Researcher: This site on uridine kinase from Nitrospira mixes exposed aromatic and leucine side chains with several arginines, so a binder has to cover greasy surface while accommodating positive charge. The starting design is a 65-residue minibinder.

Target sequence: MSLKEITENHLLLVQLLKEVLNPWRKFTIAIDGVDHSGKSTLARFLAWQLEMPAIETDLYLSGSTMVPSYHWKTLSLLVQSRHRLNRPVIIEGVFVKKILEQLKVKPDFSIYVECYACTGSEDWQEEFARYAIQYSPRDTAQFLFVNPGSEGS

Starting binder sequence: HIEEEFEELFKLFMEGDEEGPHEKIIELVEKLADDDDDDNDDEIDDILEFLMIIQTLKFEKEFFQ

Here is the predicted structure of the unmutated complex.
């Protein structure tokens, strides 16, 4: 297989987001999915194409081992700097709706990245299950991004 | 200004270390917020704009490998 390719799903999503981002304004794009699903690659693609930064929340995990926890002050400061400047931002994570709830931010557009064979880290399966029940990230997404090359297809 | 910090961070990112550069990002953001300046939003957003450049470079590397 050639390296990763820009697919029709990528192009469709960019076209859609460019339409809703007119005018350029405070706008929060949430990208959800289990780890290793391709959401970080999608977030970076959108950052490039839409010319806005992405906040990759896994990089802001604190050292807690019992419950996923984050550097909340940093996350809040990053998101609020965009919002107060009336600028859009992408936020991506495995618990992104829960993170946004903690930050008191409602996403304006939500994306769920599907990957059949992607179950994520075994250490966090209970947390993923609780998150899916509580936030329904797939069923509430406004765009379902199917990552090509899923092993289960 | 934070331009010297960006030069150091860029070198760390180009060396492939992800954990170290993000620890420095956290420190820089929180240091800016702890200063008594009223208007740190532009400086914090400059950090995000820098990260956008890194994200573009990482996508290009991952996409074409």
């Amino acid at each position: 297989m050639s390296l990763k390719e820009i697919t029709e799903n990528h192009l469709l999503l960019v076209q859609l987001l460019k339409e809703v981002l007119n005018p350029w304004r405070k706008f929060t794009i949430a990208i959800d999915g289990v780890d290793h699903s391709g959401k970080s690659t999608l977030a970076r693609f959108l950052a490039w194409q839409l010319e806005m930064p992405a906040i990759e929340t896994d990089l802001y995990l604190s050292g807690s081992t019992m419950v996923p926890s984050y550097h909340w002050k940093t996350l809040s400061l990053l998101v609020q700097s965009r919002h107060r400047l009336n600028r859009p931002v992408i936020i991506e994570g495995v618990f992104v709706k829960k993170i946004l709830e903690q930050l008191k931010v409602k996403p304006d557009f939500s994306i769920y990245v599907e990957c059949y064979a992607c179950t994520g880290s075994e250490d966090w399966q209970e947390e993923f299950a609780r998150y899916a029940i509580q936030y329904s990230p797939r069923d509430t997404a406004q765009f379902l991004f199917v990552n090509p090359g899923s092993e289960g297809s | 200004h934070i331009e010297e910090e960006f030069e150091e961070l860029f070198k760390l990112f180009m060396e492939g270390d992800e954990e170290g550069p993000h620890e420095k990002i956290i420190e820089l953001v929180e240091k800016l917020a702890d200063d008594d300046d009223d208007d740190n939003d532009d400086e914090i957003d400059d950090i995000l704009e820098f990260l956008m450049i890194i994200q573009t470079l990482k996508f290009e590397k991952e996409f074409f490998q």

Modeller: Every structure and verdict here comes from computation, with nothing measured. The binder meets the target with its second and third helices. Each variant is compared with the incumbent, the best design so far.

Researcher: What comes of H22Y in helix 2, with D41E and D42Q in helix 3?

Modeller: That variant is predicted to be harmful. Tyr22 keeps the target's Leu59 but loses Tyr60. The longer Glu41 preserves the salt bridge to the target's Arg84 while leaving Ser81 and Leu85, and position 42 stays peripheral. Thinner packing may be the cost.

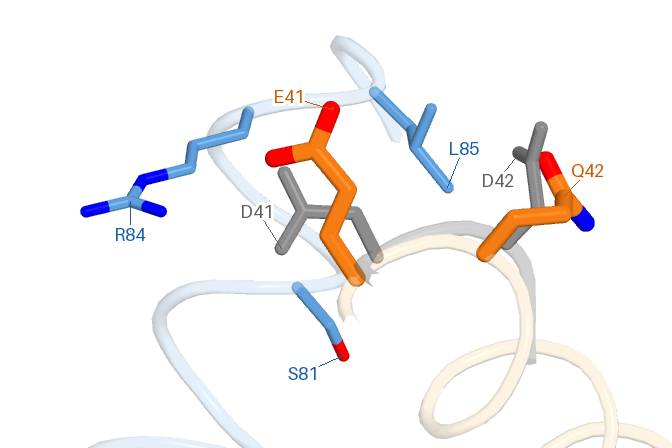
D41E and D42Q near the target's Ser81, Arg84 and Leu85, with old side chains gray, new ones orange and target residues blue. In every panel, a dashed line is a polar contact in that particular model; some don't hold up in repeat predictions, and the text doesn't count them.

Researcher: And H22Y and D41E with L48A, midway along helix 3?

Modeller: This is also predicted to be harmful. Leu48 rests against the target's Pro53, Leu78 and Arg82, which alanine scarcely reaches. Tyr22 again loses Tyr60, and the binder's Ile44 slips off Leu78 and Ser81. No single mutation can be blamed.

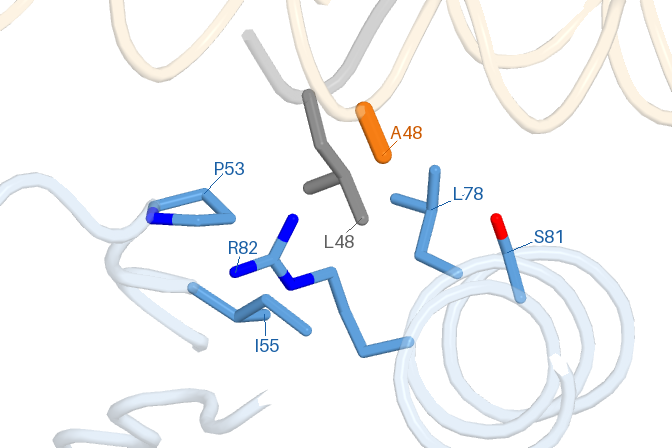
L48A beside the target's Pro53, Leu78 and Arg82.

Researcher: How about I26T, A33Q, D45W and Q65N?

Modeller: The prediction is very harmful, with no reliable binding arrangement. In the incumbent, Ile26 lies against the target's Tyr60, His71 and Thr74, and Asp45 pairs with its Arg82 and Arg87. Threonine offers less nonpolar surface and tryptophan has no charge, so either could matter.

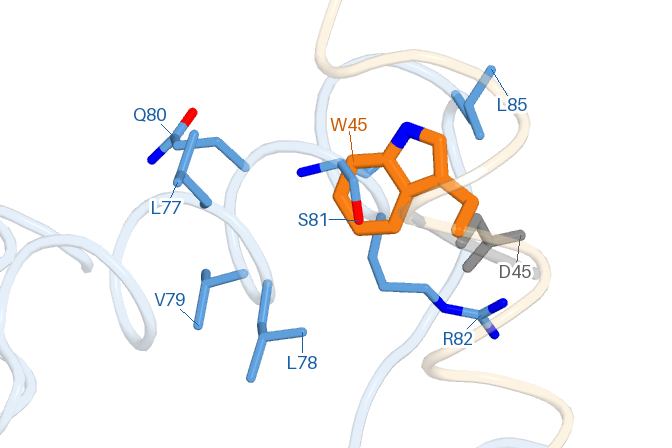
D45W, overlaid on the earlier design's pose, near the target's Ser81, Arg82 and Leu85.

Researcher: What if three acids go, through E30S, D34I and D41T?

Modeller: Their removal is predicted to be harmless, though no gain, so the incumbent stays. Positions 30 and 34 let go of the target's Lys73 and Thr74. Thr41 still fits against Ser81, Arg84 and Leu85 without a salt bridge. These charges seem dispensable here, perhaps offset by the binder's Phe64 reaching the target's Trp48.

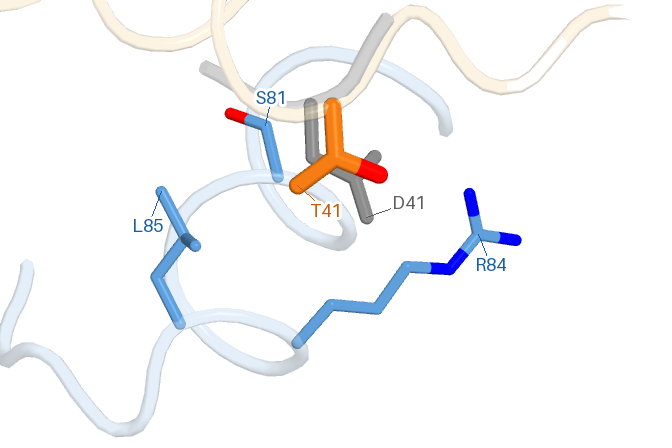
D41T beside the target's Ser81, Arg84 and Leu85.

Researcher: What about H22W, L48E and F59V?

Modeller: Together they are predicted to be harmless, and none is adopted. Trp22 retains only the target's Leu59, and Glu48 keeps Pro53 and Arg82. Val59 holds Arg44 and Trp48 but gives up Thr41 and Phe45. The binder's Glu30 gains a hydrogen bond to His71, which may compensate.

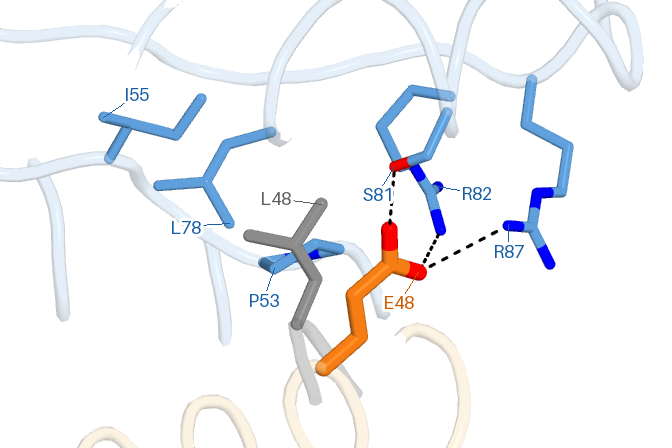
L48E near the target's Pro53, Leu78 and Arg82.

Researcher: Take D41E, D42Q, E60F and F63M, all in helix 3.

Modeller: This set is predicted to be helpful and becomes the incumbent. Glu60 had no stable partner, whereas Phe60 lies against the target's Trp48, plausibly covering exposed aromatic surface. Gln42 hydrogen-bonds to Arg87, Glu41 rests on Ser81, Arg84 and Leu85, and Met63 keeps Glu5 and Ile6. D41E and D42Q appeared in a losing variant, so Phe60 is an attractive explanation, but it is not isolated.

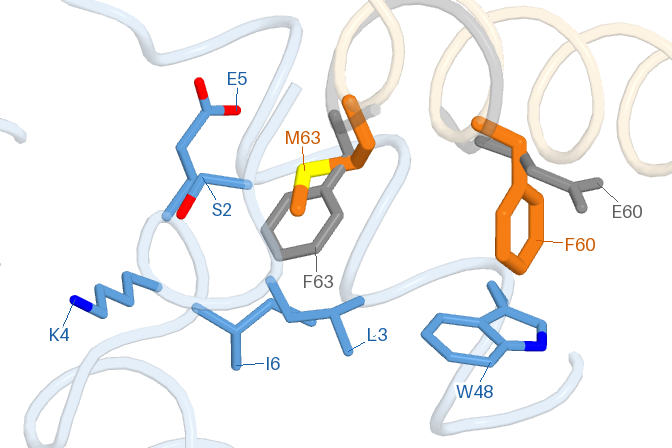
F63M and E60F near the target's Glu5, Ile6 and Trp48.

Researcher: On that background, what do E18M, I26S and M52R do?

Modeller: They are predicted to be harmful. Small, polar Ser26 only grazes the target's Tyr60 and Thr74, a likely cost. Arg52 keeps methionine's contacts with the target's Glu51, Met52 and Pro53 and adds Ala47, but forms no salt bridge. Position 18 remains marginal.

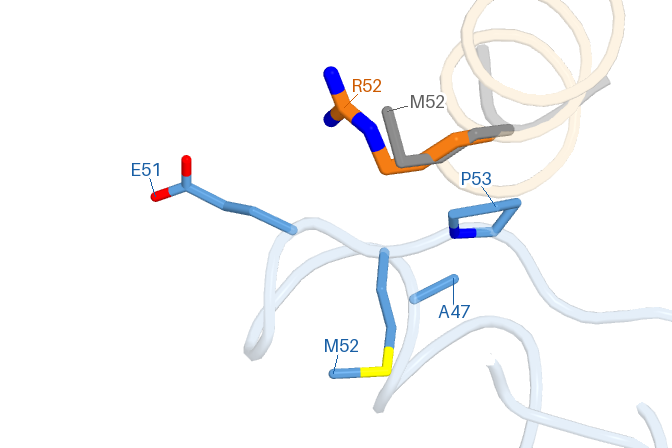
M52R beside the target's Ala47, Glu51, Met52 and Pro53.

Researcher: And H22Y with E30D and F64N?

Modeller: Harmful is the prediction here too. The incumbent's His22 hydrogen-bonds to the backbone of the target's Leu59, and tyrosine loses both that bond and the Tyr60 contact. The shorter Asp30 still bonds to Thr74 but leaves Lys73. Position 64 has little contact to lose.

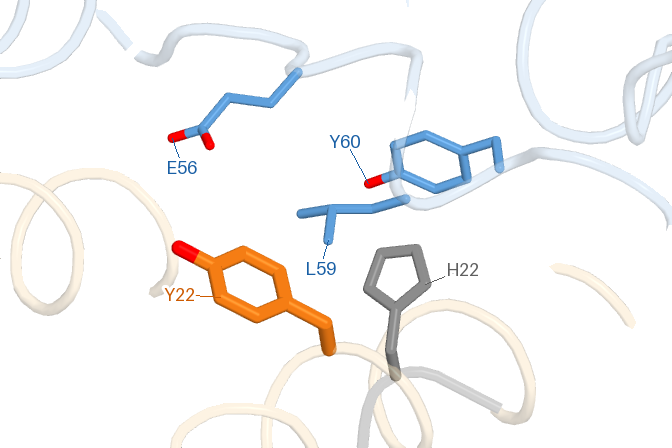
H22Y near the target's Glu56, Leu59 and Tyr60.

Researcher: Suppose H22Y comes with A33Y, Q55I and M63F.

Modeller: That is predicted to be very harmful. Isoleucine cannot make Gln55's hydrogen bonds to the target's Glu56 and the Ala54 backbone, and Tyr22 again lacks the Leu59 bond. Tyr33 adds contact with Lys73, and Phe63 trades Glu5 for Leu3. The lost polar anchors may outweigh the added packing.

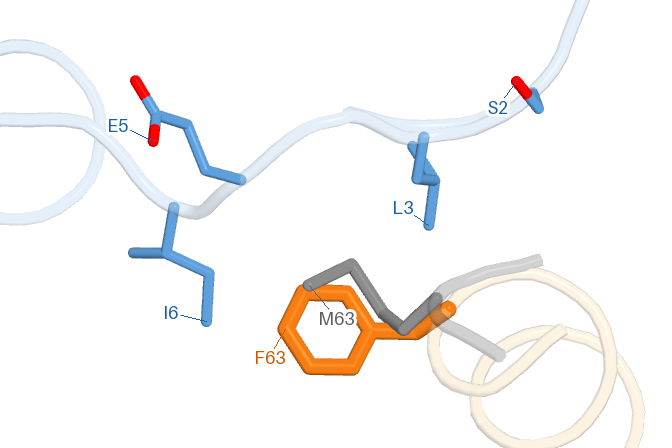
M63F near the target's Leu3, Glu5 and Ile6.

Researcher: How do E30L, F59N and F64W fare?

Modeller: They are predicted to be harmful. Phe59 nestles among the target's Ile6, Thr41, Arg44, Phe45 and Trp48, a largely nonpolar patch that asparagine all but abandons. Leu30 cannot hydrogen-bond to Thr74, and Trp64 finds no lasting partner. The vacated patch is the likeliest cause.

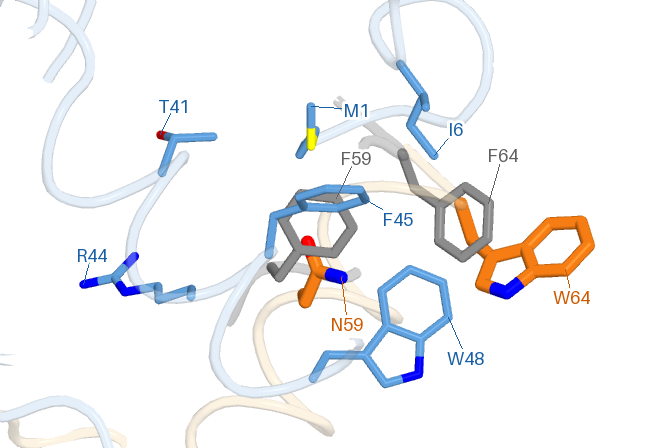
F59N and F64W near the target's Met1, Arg44, Phe45 and Trp48.

Researcher: What of I26V, D34W, E62Y and M63R?

Modeller: The combination is predicted to be very harmful. Tyr62 forfeits glutamate's salt bridge to the target's Arg44 and hydrogen bond to Thr41, while Trp34 loses the Lys73 pairing. Val26 shifts from His71 and Thr74 toward Leu59, and Arg63 keeps only Ile6. Both ends of the interface appear to suffer.

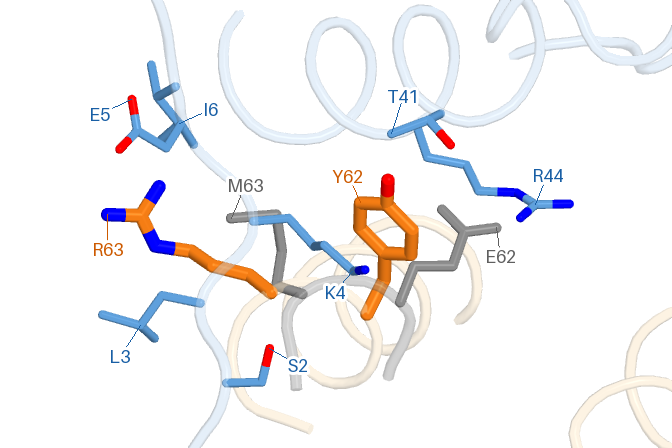
M63R and E62Y near the target's Ile6, Thr41 and Arg44.

Researcher: And I26L, I44L, L48R and F59N?

Modeller: These are predicted to be very harmful, leaving no trustworthy pose. All four alter packing residues, including Ile44, which sits on the target's Leu77, Leu78 and Ser81. Arg48 would also bring positive charge beside the target's Arg82, although repulsion is only an inference.

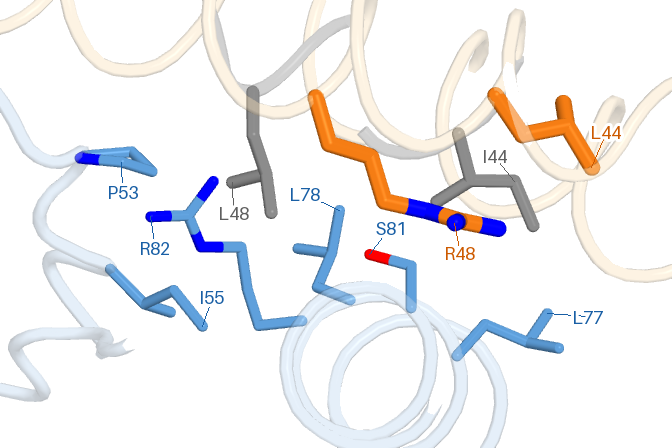
L48R and I44L, overlaid on the earlier design's pose, near the target's Leu77, Leu78 and Arg82.

Researcher: What happens with D45Y, L48R and Q65F?

Modeller: Again the variant is predicted to be very harmful, and its placement is uncertain. It removes the acid that pairs with the target's Arg82 and Arg87 and adds a cation nearby, which probably suits this basic patch poorly. Position 65 lies at the fringe.

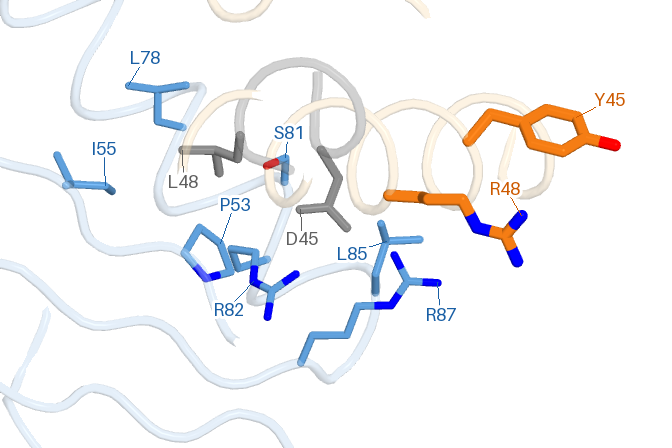
L48R and D45Y, overlaid on the earlier design's pose, near the target's Arg82, Leu85 and Arg87.

Researcher: Consider Q55W, F59I and M63K, late in helix 3.

Modeller: They are predicted to be harmful. Trp55 still touches the target's Arg44 but loses the hydrogen bonds to Ala54 and Glu56. Neither Ile59 nor Lys63 keeps a stable contact. Since Val59 was tolerated in other company, the combined loosening may matter more than the missing ring.

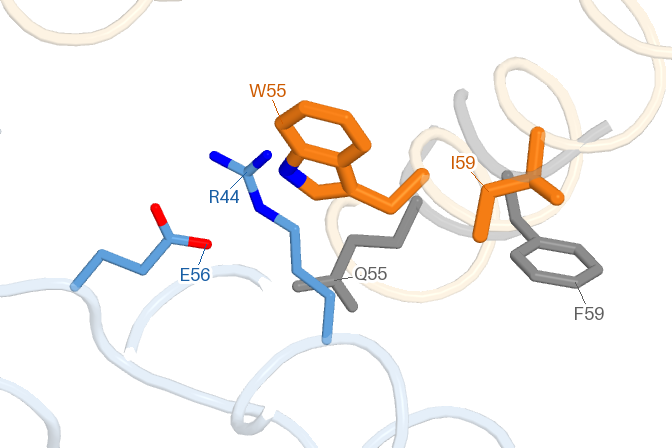
F59I and Q55W near the target's Arg44 and Glu56, with the old binder overlaid on the new pose.

Researcher: How about A33F, Q42L and Q55R?

Modeller: The predicted effect is very harmful. Arg55 gains a salt bridge with the target's Glu56 and keeps the Ala54 bond, but sits near the like-charged Arg44. Leu42 loses Arg87. Phe33 reaches Lys73 while the binder's Glu30 loses Lys73 and Thr74, suggesting that the ring disturbs helix 2.

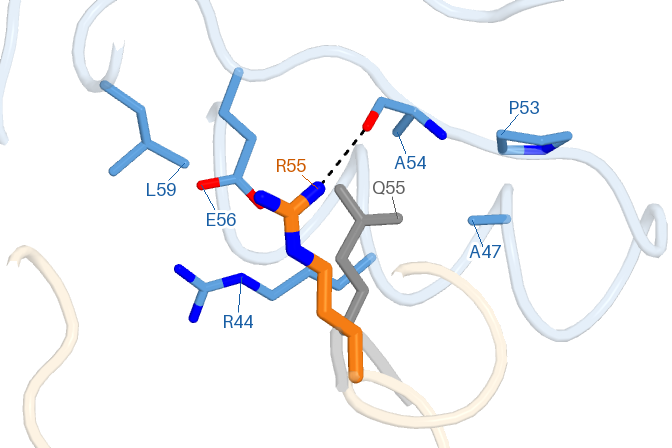
Q55R among the target's Arg44, Ala54 and Glu56.

Researcher: And I25V, I26L, E41K and Q65K?

Modeller: This too is predicted to be very harmful. Lys41 moves from the target's Arg84 and Leu85 toward Gln80, as charge repulsion might dictate. Leu26 loses Tyr60 despite matching isoleucine in size, so shape may count. Positions 25 and 65 have little contact either way.

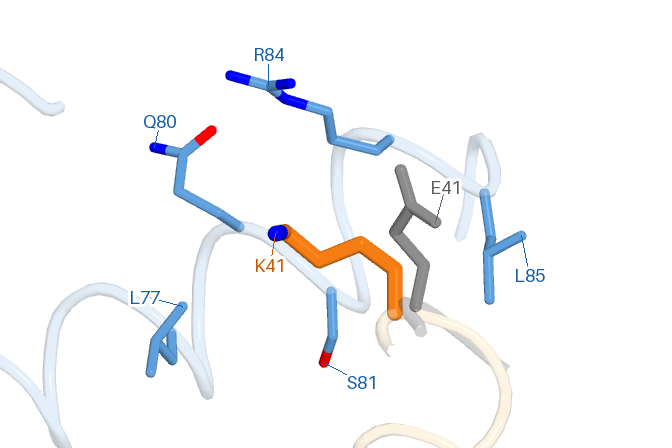
E41K near the target's Gln80, Ser81, Arg84 and Leu85.

Researcher: What do I26A, Q42K and F64L give?

Modeller: A variant predicted to be harmful. Ala26 keeps the target's Thr74 but falls short of Tyr60 and His71, Lys42 loses the Arg87 hydrogen bond, and Leu64 is unengaged. This fits a preference for Ile26, though that residue never changes alone.

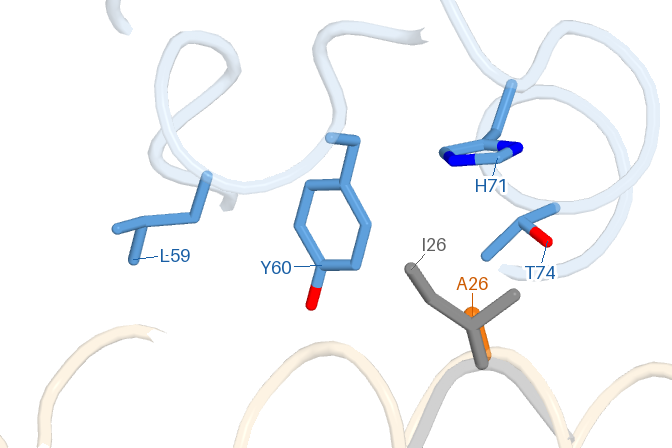
I26A near the target's Tyr60, His71 and Thr74.

Researcher: What about E18Q, E30I, E41I and F64M?

Modeller: They are predicted to be harmful. Ile41 preserves the contacts with the target's Ser81, Arg84 and Leu85, and positions 18 and 64 lose only glancing ones. Ile30 swaps Lys73 and Thr74 for Tyr60 and His71, while the binder's Val29 leaves Leu77. Helix 2 may be seated less well.

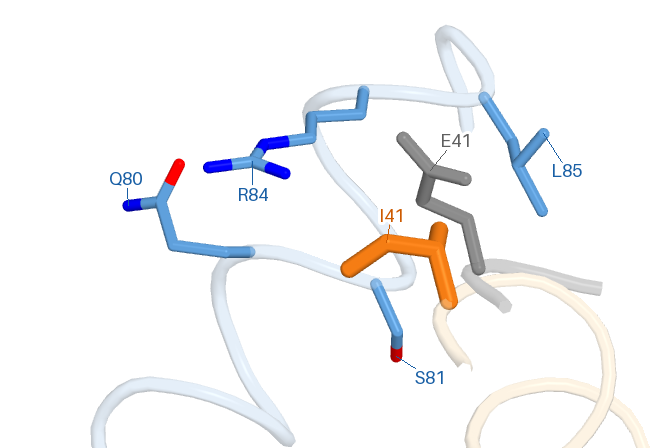
E41I beside the target's Ser81, Arg84 and Leu85.

Researcher: And A33G, L48A and M63L?

Modeller: This variant is predicted to be helpful and becomes the incumbent. Gly33 merely brushes the target's Leu77, Ala48 keeps only Pro53, and Leu63 hardly reaches Glu5. The binder's Glu30 gains packing on Thr74, but the mostly reduced contacts do not explain the improvement. L48A also featured in a losing variant, so context seems to matter.

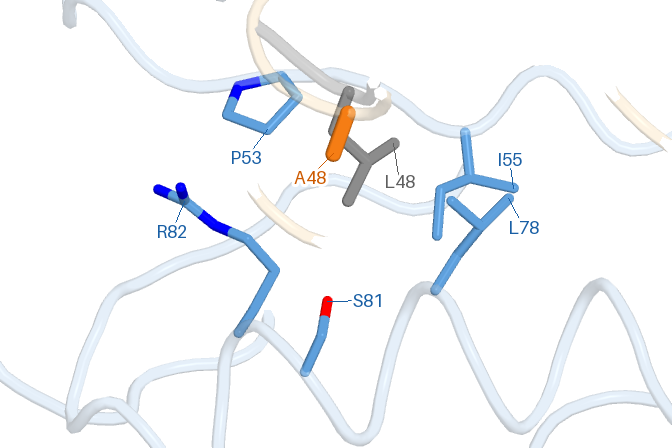
L48A near the target's Pro53, Leu78 and Arg82.

Researcher: Which design stands best overall?

Modeller: That one, carrying A33G, D41E, D42Q, L48A, E60F and F63L relative to the start. Its interface is predicted with confidence, and it ranks above the starting design.

Final binder sequence: HIEEEFEELFKLFMEGDEEGPHEKIIELVEKLGDDDDDDNEQEIDDIAEFLMIIQTLKFFKELFQ

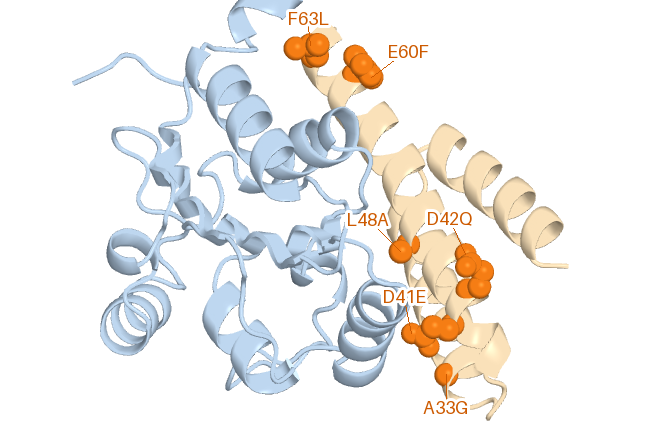
The final complex, with the target pale blue, the binder pale orange and side chains that differ from the start as orange spheres.

Researcher: So what does this target want from a binder?

Modeller: The predictions favor nonpolar packing flanked by acids, though every mutation is judged in company. The binder's Ile26 covers the target's Tyr60, His71 and Thr74, while Val29 and Ile44 cover Leu77 and Leu78. Binder Met52 meets Pro53, and Phe59 and Phe60 gather around Trp48. Binder His22 and Gln55 supply hydrogen bonds to the target's backbone.

The favored acids are Asp45 and Glu49 facing the target's Arg82, Glu41 facing Arg84, and Glu62 facing Arg44. The charges at binder positions 30, 34 and 41 look negotiable, and small residues work at 33 and 48. The predictions discourage variants that replace Ile26 or Gln55, put tyrosine at 22, asparagine at 59 or aromatics at 33 or 45, or place cations at 41 or 48 beside the target's arginines.